# Fitting a helical minibinder to an AraC family regulator

How does a small binder cover a surface where leucines and a tyrosine lie among hydroxyl groups and charged side chains? Burying nonpolar atoms is generally favorable, but taking water away from polar ones has a cost. The site posing this problem is a mostly helical patch on an AraC family transcriptional regulator from Aquimarina.

Target sequence: MTDDKAKSILSSFFELEKAYFYKDINCNLYNTAKRLNTNQAYLSRIVNEYLHMSFREYINKLRIQYLLKIYHDDHKLKYYTVKAIGQELGFKSTNTFRKAFKEYAKTEFSNYKKTSLLLDQQ

Starting binder sequence: MKRRSRREKMEFVEAIVAFARFLAKLKKRGKKALQRKAKRIAKRYAKRGDFEALLRFLEEELKKQ

The two are predicted to dock like this:
């Protein structure tokens, strides 16, 4: 595969990222490869080579980064259940959300919430 | 609620993550008195908006533990 073709696919992938495609519950390797006019094996290889993680790991990272970006700006999120937050981010289950958060932040989401309340300025 | 700048929000989120990890380590070791002391100190730094100093405090305390 040529480097130019791989870079073109990656550029299109980043445009999808800017449009928050990762929040869709149907965001997976198969559907994303179709949207980028490529196949699963090739897309997986591009993501590993250029982003140094699996497709799933990268999508989960984006979802958690989005949460952390908006959590303190949207007052309603503090009243959401963990299940509702996970669904909003596109996770198929609360367990998957909790695991993704812990992998990214290296602490439980419950601990993040408690600490956030402790340190938030009044 | 006060709206933070982008830089301040990034520093705040980083401090929350770092402190949550720190407290979890102390809890795992059964160090409740130190947890309470650290919470008081961290709240003072957070109230002043000095999250960089909070992060430095946490880094130093982890070296002692």
């Amino acid at each position: 595969m040529t480097d130019d073709k791989a870079k073109s696919i990656l550029s299109s992938f980043f445009e999808l990222e800017k449009a928050y495609f990762y929040k869709d519950i149907n965001c997976n390797l198969y559907n994303t490869a179709k949207r980028l006019n490529t196949n699963q094996a090739y897309l997986s290889r591009i993501v590993n080579e250029y982003l140094h993680m699996s497709f799933r790991e990268y999508i989960n990272k984006l979802r958690i980064q989005y949460l952390l970006k908006i959590y303190h700006d949207d007052h309603k999120l503090k009243y959401y259940t963990v299940k509702a937050i996970g669904q909003e981010l596109g996770f198929k289950s609360t367990n998957t959300f909790r695991k993704a958060f812990k992998e990214y932040a290296k602490t439980e989401f419950s601990n993040y919430k408690k600490t956030s309340l402790l340190l938030d300025q009044q | 609620m006060k709206r933070r700048s982008r830089r301040e929000k990034m520093e705040f989120v980083e401090a929350i993550v770092a402190f949550a990890r720190f407290l979890a380590k102390l809890k795992k070791r059964g160090k409740k008195a130190l947890q309470r002391k650290a919470k008081r100190i961290a709240k003072r730094y957070a109230k002043r908006g000095d999250f960089e100093a909070l992060l430095r405090f946490l880094e130093e305390e982890l070296k002692k533990q």

The binder meets the target mainly through its first helix, while its second helix rests against target Leu118 and Leu119. Each variant is built from and compared with the working design, the best one so far. All structures and binding effects here are computed predictions, not laboratory measurements.

## p.Ala20Lys

The mutation p.Ala20Lys is predicted to weaken binding greatly. In the first helix, binder Ala20 nestles against target Thr107, Asn111 and Thr115. The lysine variant cannot be placed reliably, so its contacts are unknown, but a long, charged side chain probably lacks room here. Alanine stays.

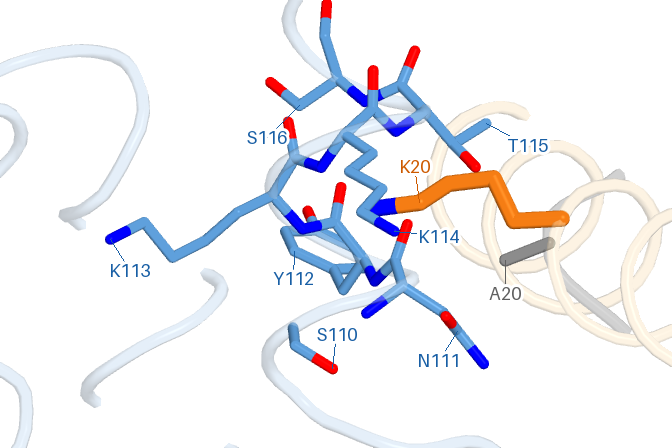
The p.Ala20Lys variant is overlaid on the earlier pose beside target Asn111, Tyr112 and Thr115, with the old side chain gray, the new one orange and target residues blue. Each close-up shows one of several predicted models, with close polar atoms joined by dashes; only those that persist from model to model count as bonds in the text.

## p.Ile16Met

With p.Ile16Met, binding is predicted to weaken sharply. Midway along the first helix, methionine keeps isoleucine's contacts with target His72, Tyr112, Thr115 and Ser116 and adds Leu119. Among other shifts, however, binder Lys9 loses its hydrogen bond to the backbone of target Lys69. The longer side chain may unsettle the helix's fit, and it is dropped.

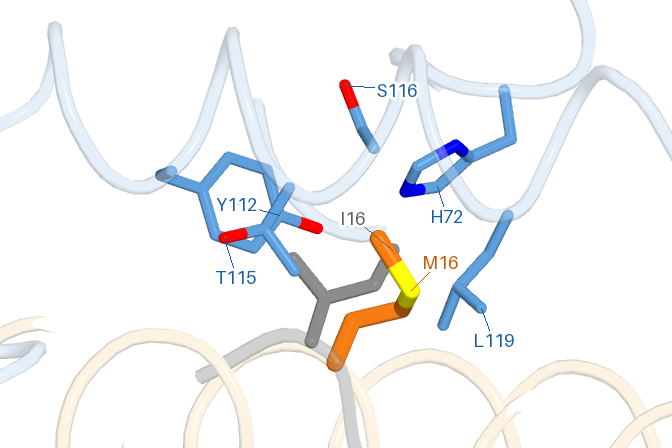
Binder p.Ile16Met is shown among target His72, Tyr112, Thr115, Ser116 and Leu119.

## p.Val17Ile

One position along, p.Val17Ile is predicted to strengthen binding. Both side chains lie against target Ala105 and Tyr112. Isoleucine keeps valine's branching and adds a carbon, which may fill this nonpolar spot more completely. Ile17 joins the working design.

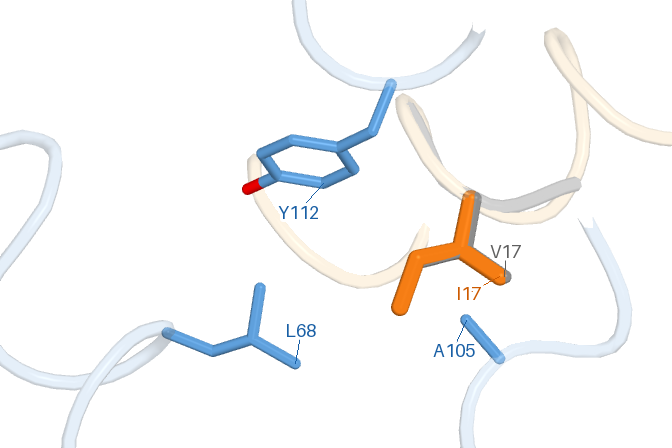
Binder p.Val17Ile appears with target Leu68, Ala105 and Tyr112.

## p.Ala24Tyr and p.Lys39Leu

Together, p.Ala24Tyr and p.Lys39Leu are predicted to weaken binding. Binder position 24 only grazes target Asn111 with either side chain, and position 39, in the second helix, still meets target Leu118. Binder Phe19 and Lys43 lose that leucine, though, and binder Phe12 loses target Leu119. Looser packing may be the cost, but neither mutation can be singled out. Neither is kept.

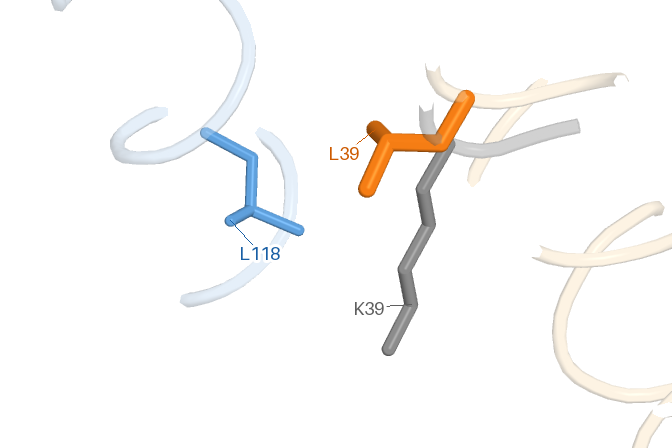
Binder p.Lys39Leu is drawn beside target Leu118.

## p.Met1Ser and p.Ile16Gln

Combining p.Met1Ser with p.Ile16Gln is predicted to weaken binding severely. The binder's first residue makes no lasting contact either way. At position 16, glutamine retains target Tyr112 but gives up Thr115 and Ser116. Like methionine, it is longer than isoleucine and unbranched near the backbone, suggesting a shape mismatch, although its effect is not isolated. The pair is discarded.

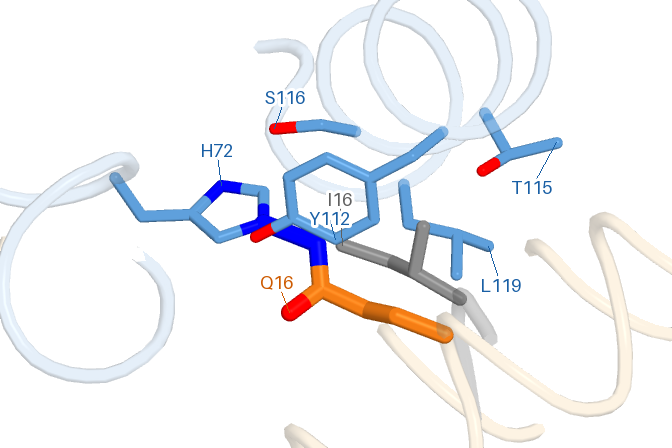
Target His72, Tyr112, Thr115, Ser116 and Leu119 are drawn around binder p.Ile16Gln.

## p.Ala18Leu and p.Ala38Val

The pair p.Ala18Leu and p.Ala38Val is predicted to leave binding about the same. These positions, one in each helix, have no persistent target contact before or after, so the added hydrocarbon presumably covers nothing on the target. Both alanines remain.

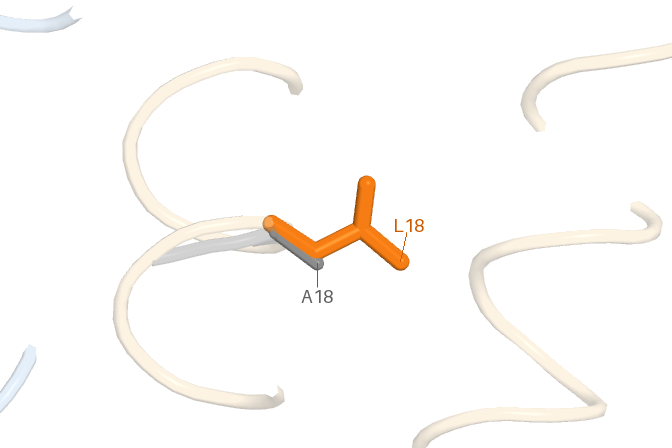
Binder p.Ala18Leu is shown with no target residue near enough to draw.

## p.Lys43Gln

Predicted binding is essentially unchanged by p.Lys43Gln. In the second helix, glutamine preserves lysine's contact with target Leu118 and adds a hydrogen bond to its backbone. An exposed hydrogen bond often just replaces one with water, which could explain the lack of gain. The working design keeps Lys43.

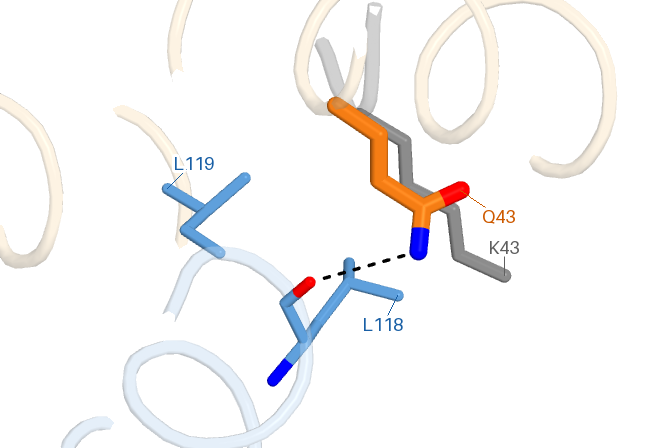
Binder p.Lys43Gln appears beside target Leu118 and Leu119.

## p.Val13Gln and p.Ala20Ile

The variant carrying p.Val13Gln and p.Ala20Ile is predicted to weaken binding greatly. Binder Gln13 still touches target Leu68 and adds a hydrogen bond to its backbone. Binder Ile20 reaches target Thr107 and Tyr112 as well as Asn111 and Thr115. Meanwhile, binder Phe19 loses target Leu118 and binder Arg21 loses target Thr107. Crowding at position 20 would fit the lysine result, though Gln13 may share the blame. Neither is adopted.

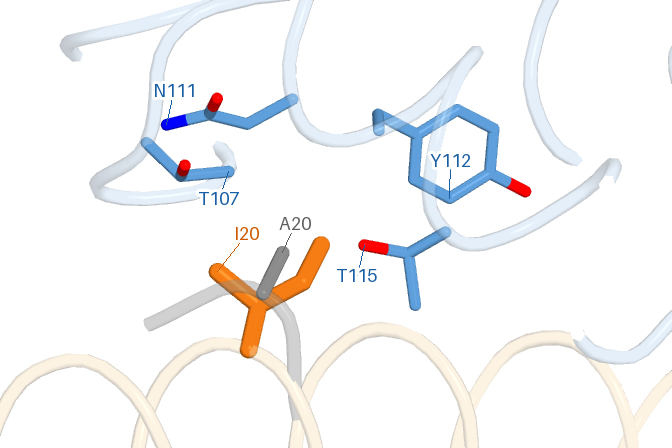
Binder p.Ala20Ile is shown among target Thr107, Asn111, Tyr112 and Thr115.

## p.Phe12Arg and p.Phe22Leu

Introducing p.Phe12Arg and p.Phe22Leu is predicted to strengthen binding. Binder Phe12 lies against target His72, Leu119 and Asp120. Arginine keeps His72, leaves Leu119 and forms a salt bridge with Asp120, a natural partner for its positive charge. Binder position 22 stays clear of the target, making arginine the likelier contributor, although the two are not separated. Both enter the working design.

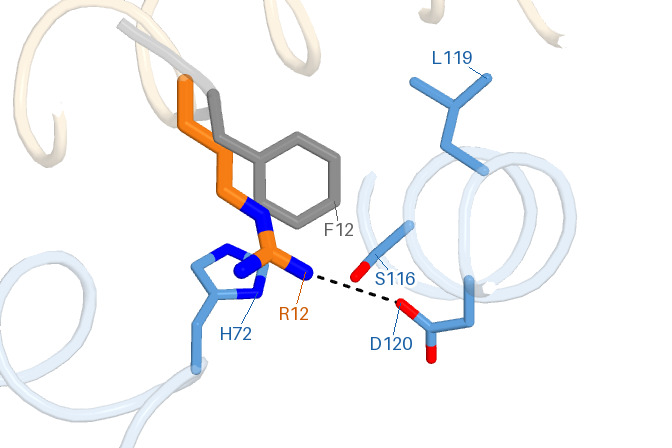
Binder p.Phe12Arg is drawn with target His72, Ser116, Leu119 and Asp120.

## p.Ala42Pro and p.Lys47Gln

With p.Ala42Pro and p.Lys47Gln, binding is predicted to weaken drastically. Proline presses on target Leu119, which alanine only brushes, while binder position 47 loses target Gln121. Proline lacks the backbone hydrogen needed for helical hydrogen bonding and may distort the second helix, but either mutation could contribute. Both are set aside.

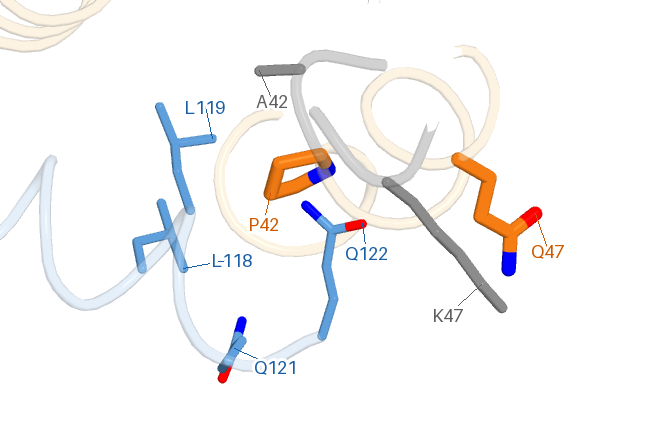
Binder p.Ala42Pro and p.Lys47Gln appear with target Leu118, Leu119, Gln121 and Gln122.

## p.Arg21Gln

On its own, p.Arg21Gln is predicted to make little difference to binding. Binder Arg21 leans on the target loop at Lys106 and Thr107. Glutamine keeps Lys106, loses Thr107 and hydrogen-bonds to the backbone of target Ala105, apparently an even trade. Arginine is retained.

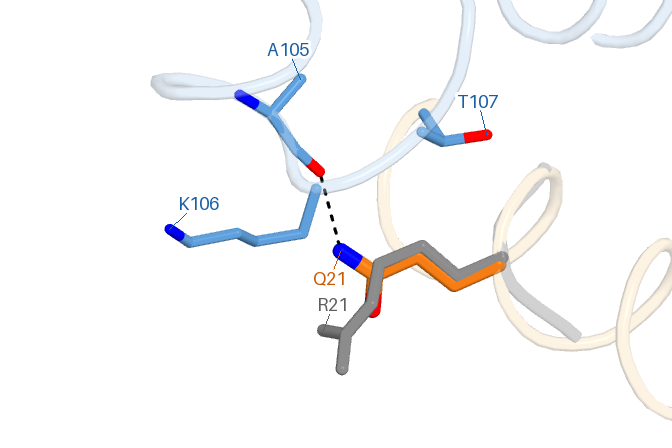
Binder p.Arg21Gln is shown beside target Ala105, Lys106 and Thr107.

## p.Arg12Ala

The truncation p.Arg12Ala is predicted to weaken binding. Alanine loses both the contact with target His72 and the salt bridge to target Asp120, and binder Phe19 regaining target Leu118 does not compensate. This single mutation supports a useful role for binder Arg12, which stays, without distinguishing its reach from its charge.

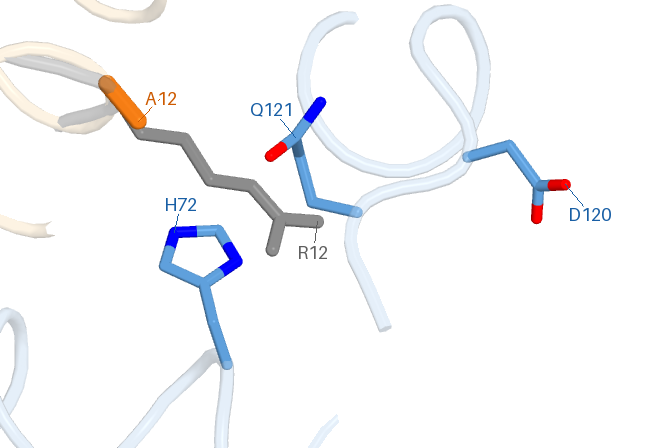
Target His72, Asp120 and Gln121 are drawn near binder p.Arg12Ala.

## p.Ile16Thr and p.Phe19Ala

Jointly, p.Ile16Thr and p.Phe19Ala are predicted to strengthen binding. Threonine preserves the contacts with target His72, Tyr112, Thr115 and Ser116. It branches next to the backbone, as isoleucine does, and its hydroxyl may suit these partly polar neighbors. Binder Phe19 rests on target Thr115 and Leu119, whereas alanine merely skims Thr115. Removing the ring might let the helix settle, but the contacts do not reveal which mutation helps. Both are carried forward.

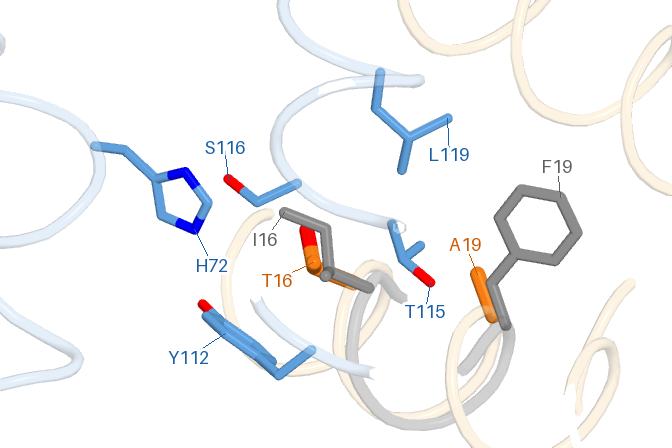
Binder p.Ile16Thr and p.Phe19Ala appear with target His72, Tyr112, Thr115, Ser116 and Leu119.

## p.Lys39Gln and p.Gly49Arg

Pairing p.Lys39Gln with p.Gly49Arg is predicted to weaken binding sharply. Binder position 39 still touches target Leu118, and loop position 49 has no stable target contact in either form. Farther away, binder Arg12 loses target His72. The local contacts do not explain so large a loss, though the loop may need a backbone shape that glycine adopts more easily. The variant is dropped.

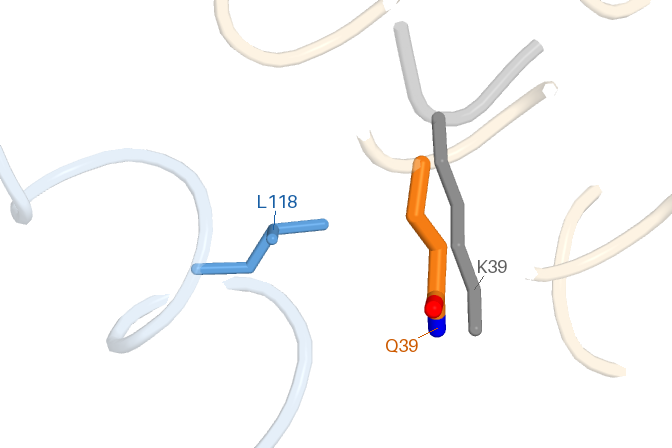
Binder p.Lys39Gln is shown next to target Leu118.

## p.Arg21Gln and p.Lys43Gln

Predicted binding holds roughly steady when p.Arg21Gln and p.Lys43Gln are combined. Both positions keep their packing partners. Binder Gln21 adds a hydrogen bond to the backbone of target Ala105, and binder Gln43 bonds to target Gln121 and the Leu118 backbone. Competition with water may again cancel the benefit, and neither is kept.

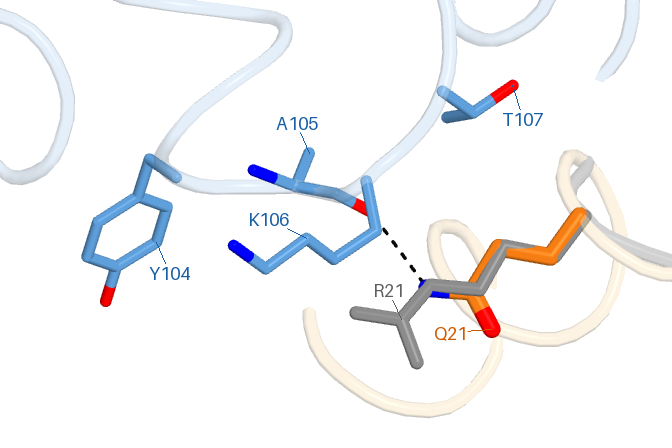
Binder p.Arg21Gln is drawn with target Tyr104, Ala105, Lys106 and Thr107.

## p.Arg12Gln and p.Val13Ile

The mutations p.Arg12Gln and p.Val13Ile are predicted to leave binding much as it is. Glutamine gives up the salt bridge to target Asp120 but, unlike alanine, still reaches His72. Binder Ile13 touches target Lys69 in addition to Leu68. Either reaching His72 is enough, or new packing offsets the lost charge pair. The working design is unchanged.

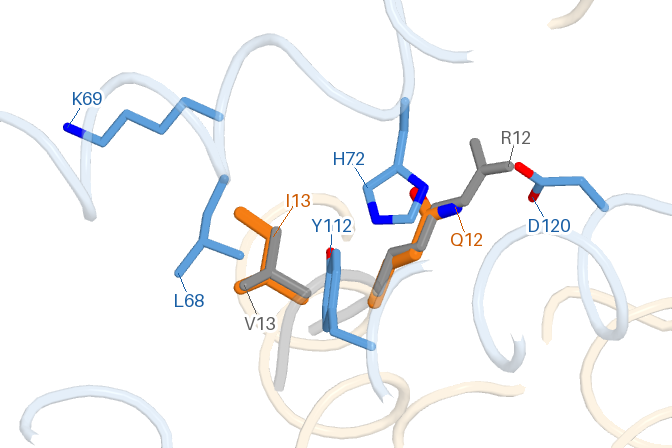
Binder p.Arg12Gln and p.Val13Ile appear with target Leu68, Lys69, His72, Tyr112 and Asp120.

## p.Ala42Ser

In the second helix, p.Ala42Ser is predicted to weaken binding. Both residues only brush target Leu119, so the contacts offer no explanation. Serine favors helices less than alanine does, a possible cause that also fits the proline variant. Alanine remains.

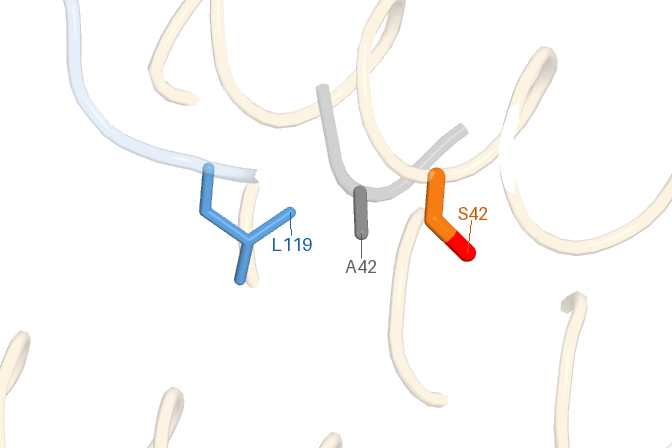
Binder p.Ala42Ser is shown near target Leu119.

## p.Lys43Gln

Applied to the current working design, p.Lys43Gln is again predicted to have no appreciable effect on binding. Glutamine keeps the contact with target Leu118 and adds hydrogen bonds to that residue's backbone and to target Gln121. As before, these seem worth little, and lysine stays.

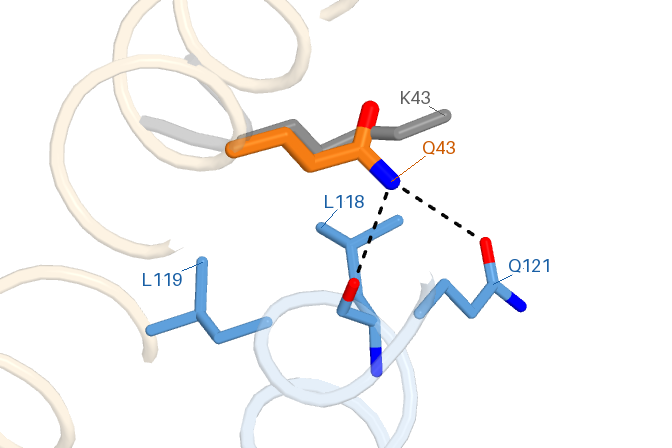
Binder p.Lys43Gln is drawn with target Leu118, Leu119 and Gln121.

## The resulting design

The best design overall carries p.Phe12Arg, p.Ile16Thr, p.Val17Ile, p.Phe19Ala and p.Phe22Leu. Together these are predicted to strengthen binding greatly over the start, and the interface is modelled with confidence.

Final binder sequence: MKRRSRREKMERVEATIAAARLLAKLKKRGKKALQRKAKRIAKRYAKRGDFEALLRFLEEELKKQ

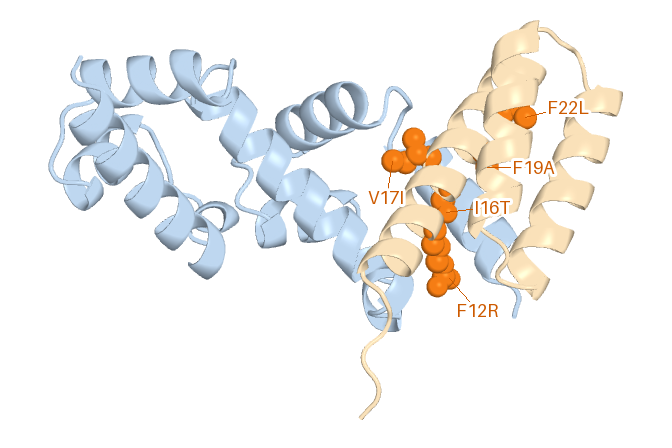
The whole final complex shows the target in pale blue and the binder in pale orange, with side chains that differ from the start as orange spheres.

## What this target wants from a binder

The predictions favor a first helix with compact side chains at the center of its contact face. Binder position 16, facing target His72, Tyr112, Thr115 and Ser116, appears to suit a residue branched near the backbone, with threonine doing best when accompanied by binder Ala19. Position 17 favors isoleucine over valine against target Ala105 and Tyr112, and position 20 favors alanine against target Asn111 and Thr115.

Around that center, the models favor a side chain at binder position 12 long enough to reach target His72, with arginine also pairing with target Asp120. Binder Val13 covers target Leu68, and binder Lys9, never varied, forms a salt bridge with target Asp73. From the second helix, binder Lys39 and Lys43 rest on target Leu118, and binder Ala46 on target Leu119.

The predictions argue against bulk at binder position 20, long flexible residues at 16 and poor helix formers at 42. Replacing binder Lys39 or Gly49 also calls for caution, although that evidence comes only from paired mutations. Extra hydrogen bonds from binder positions 21 and 43 bring no predicted gain, so a close fit along the first helix appears to matter more than added contacts at the rim.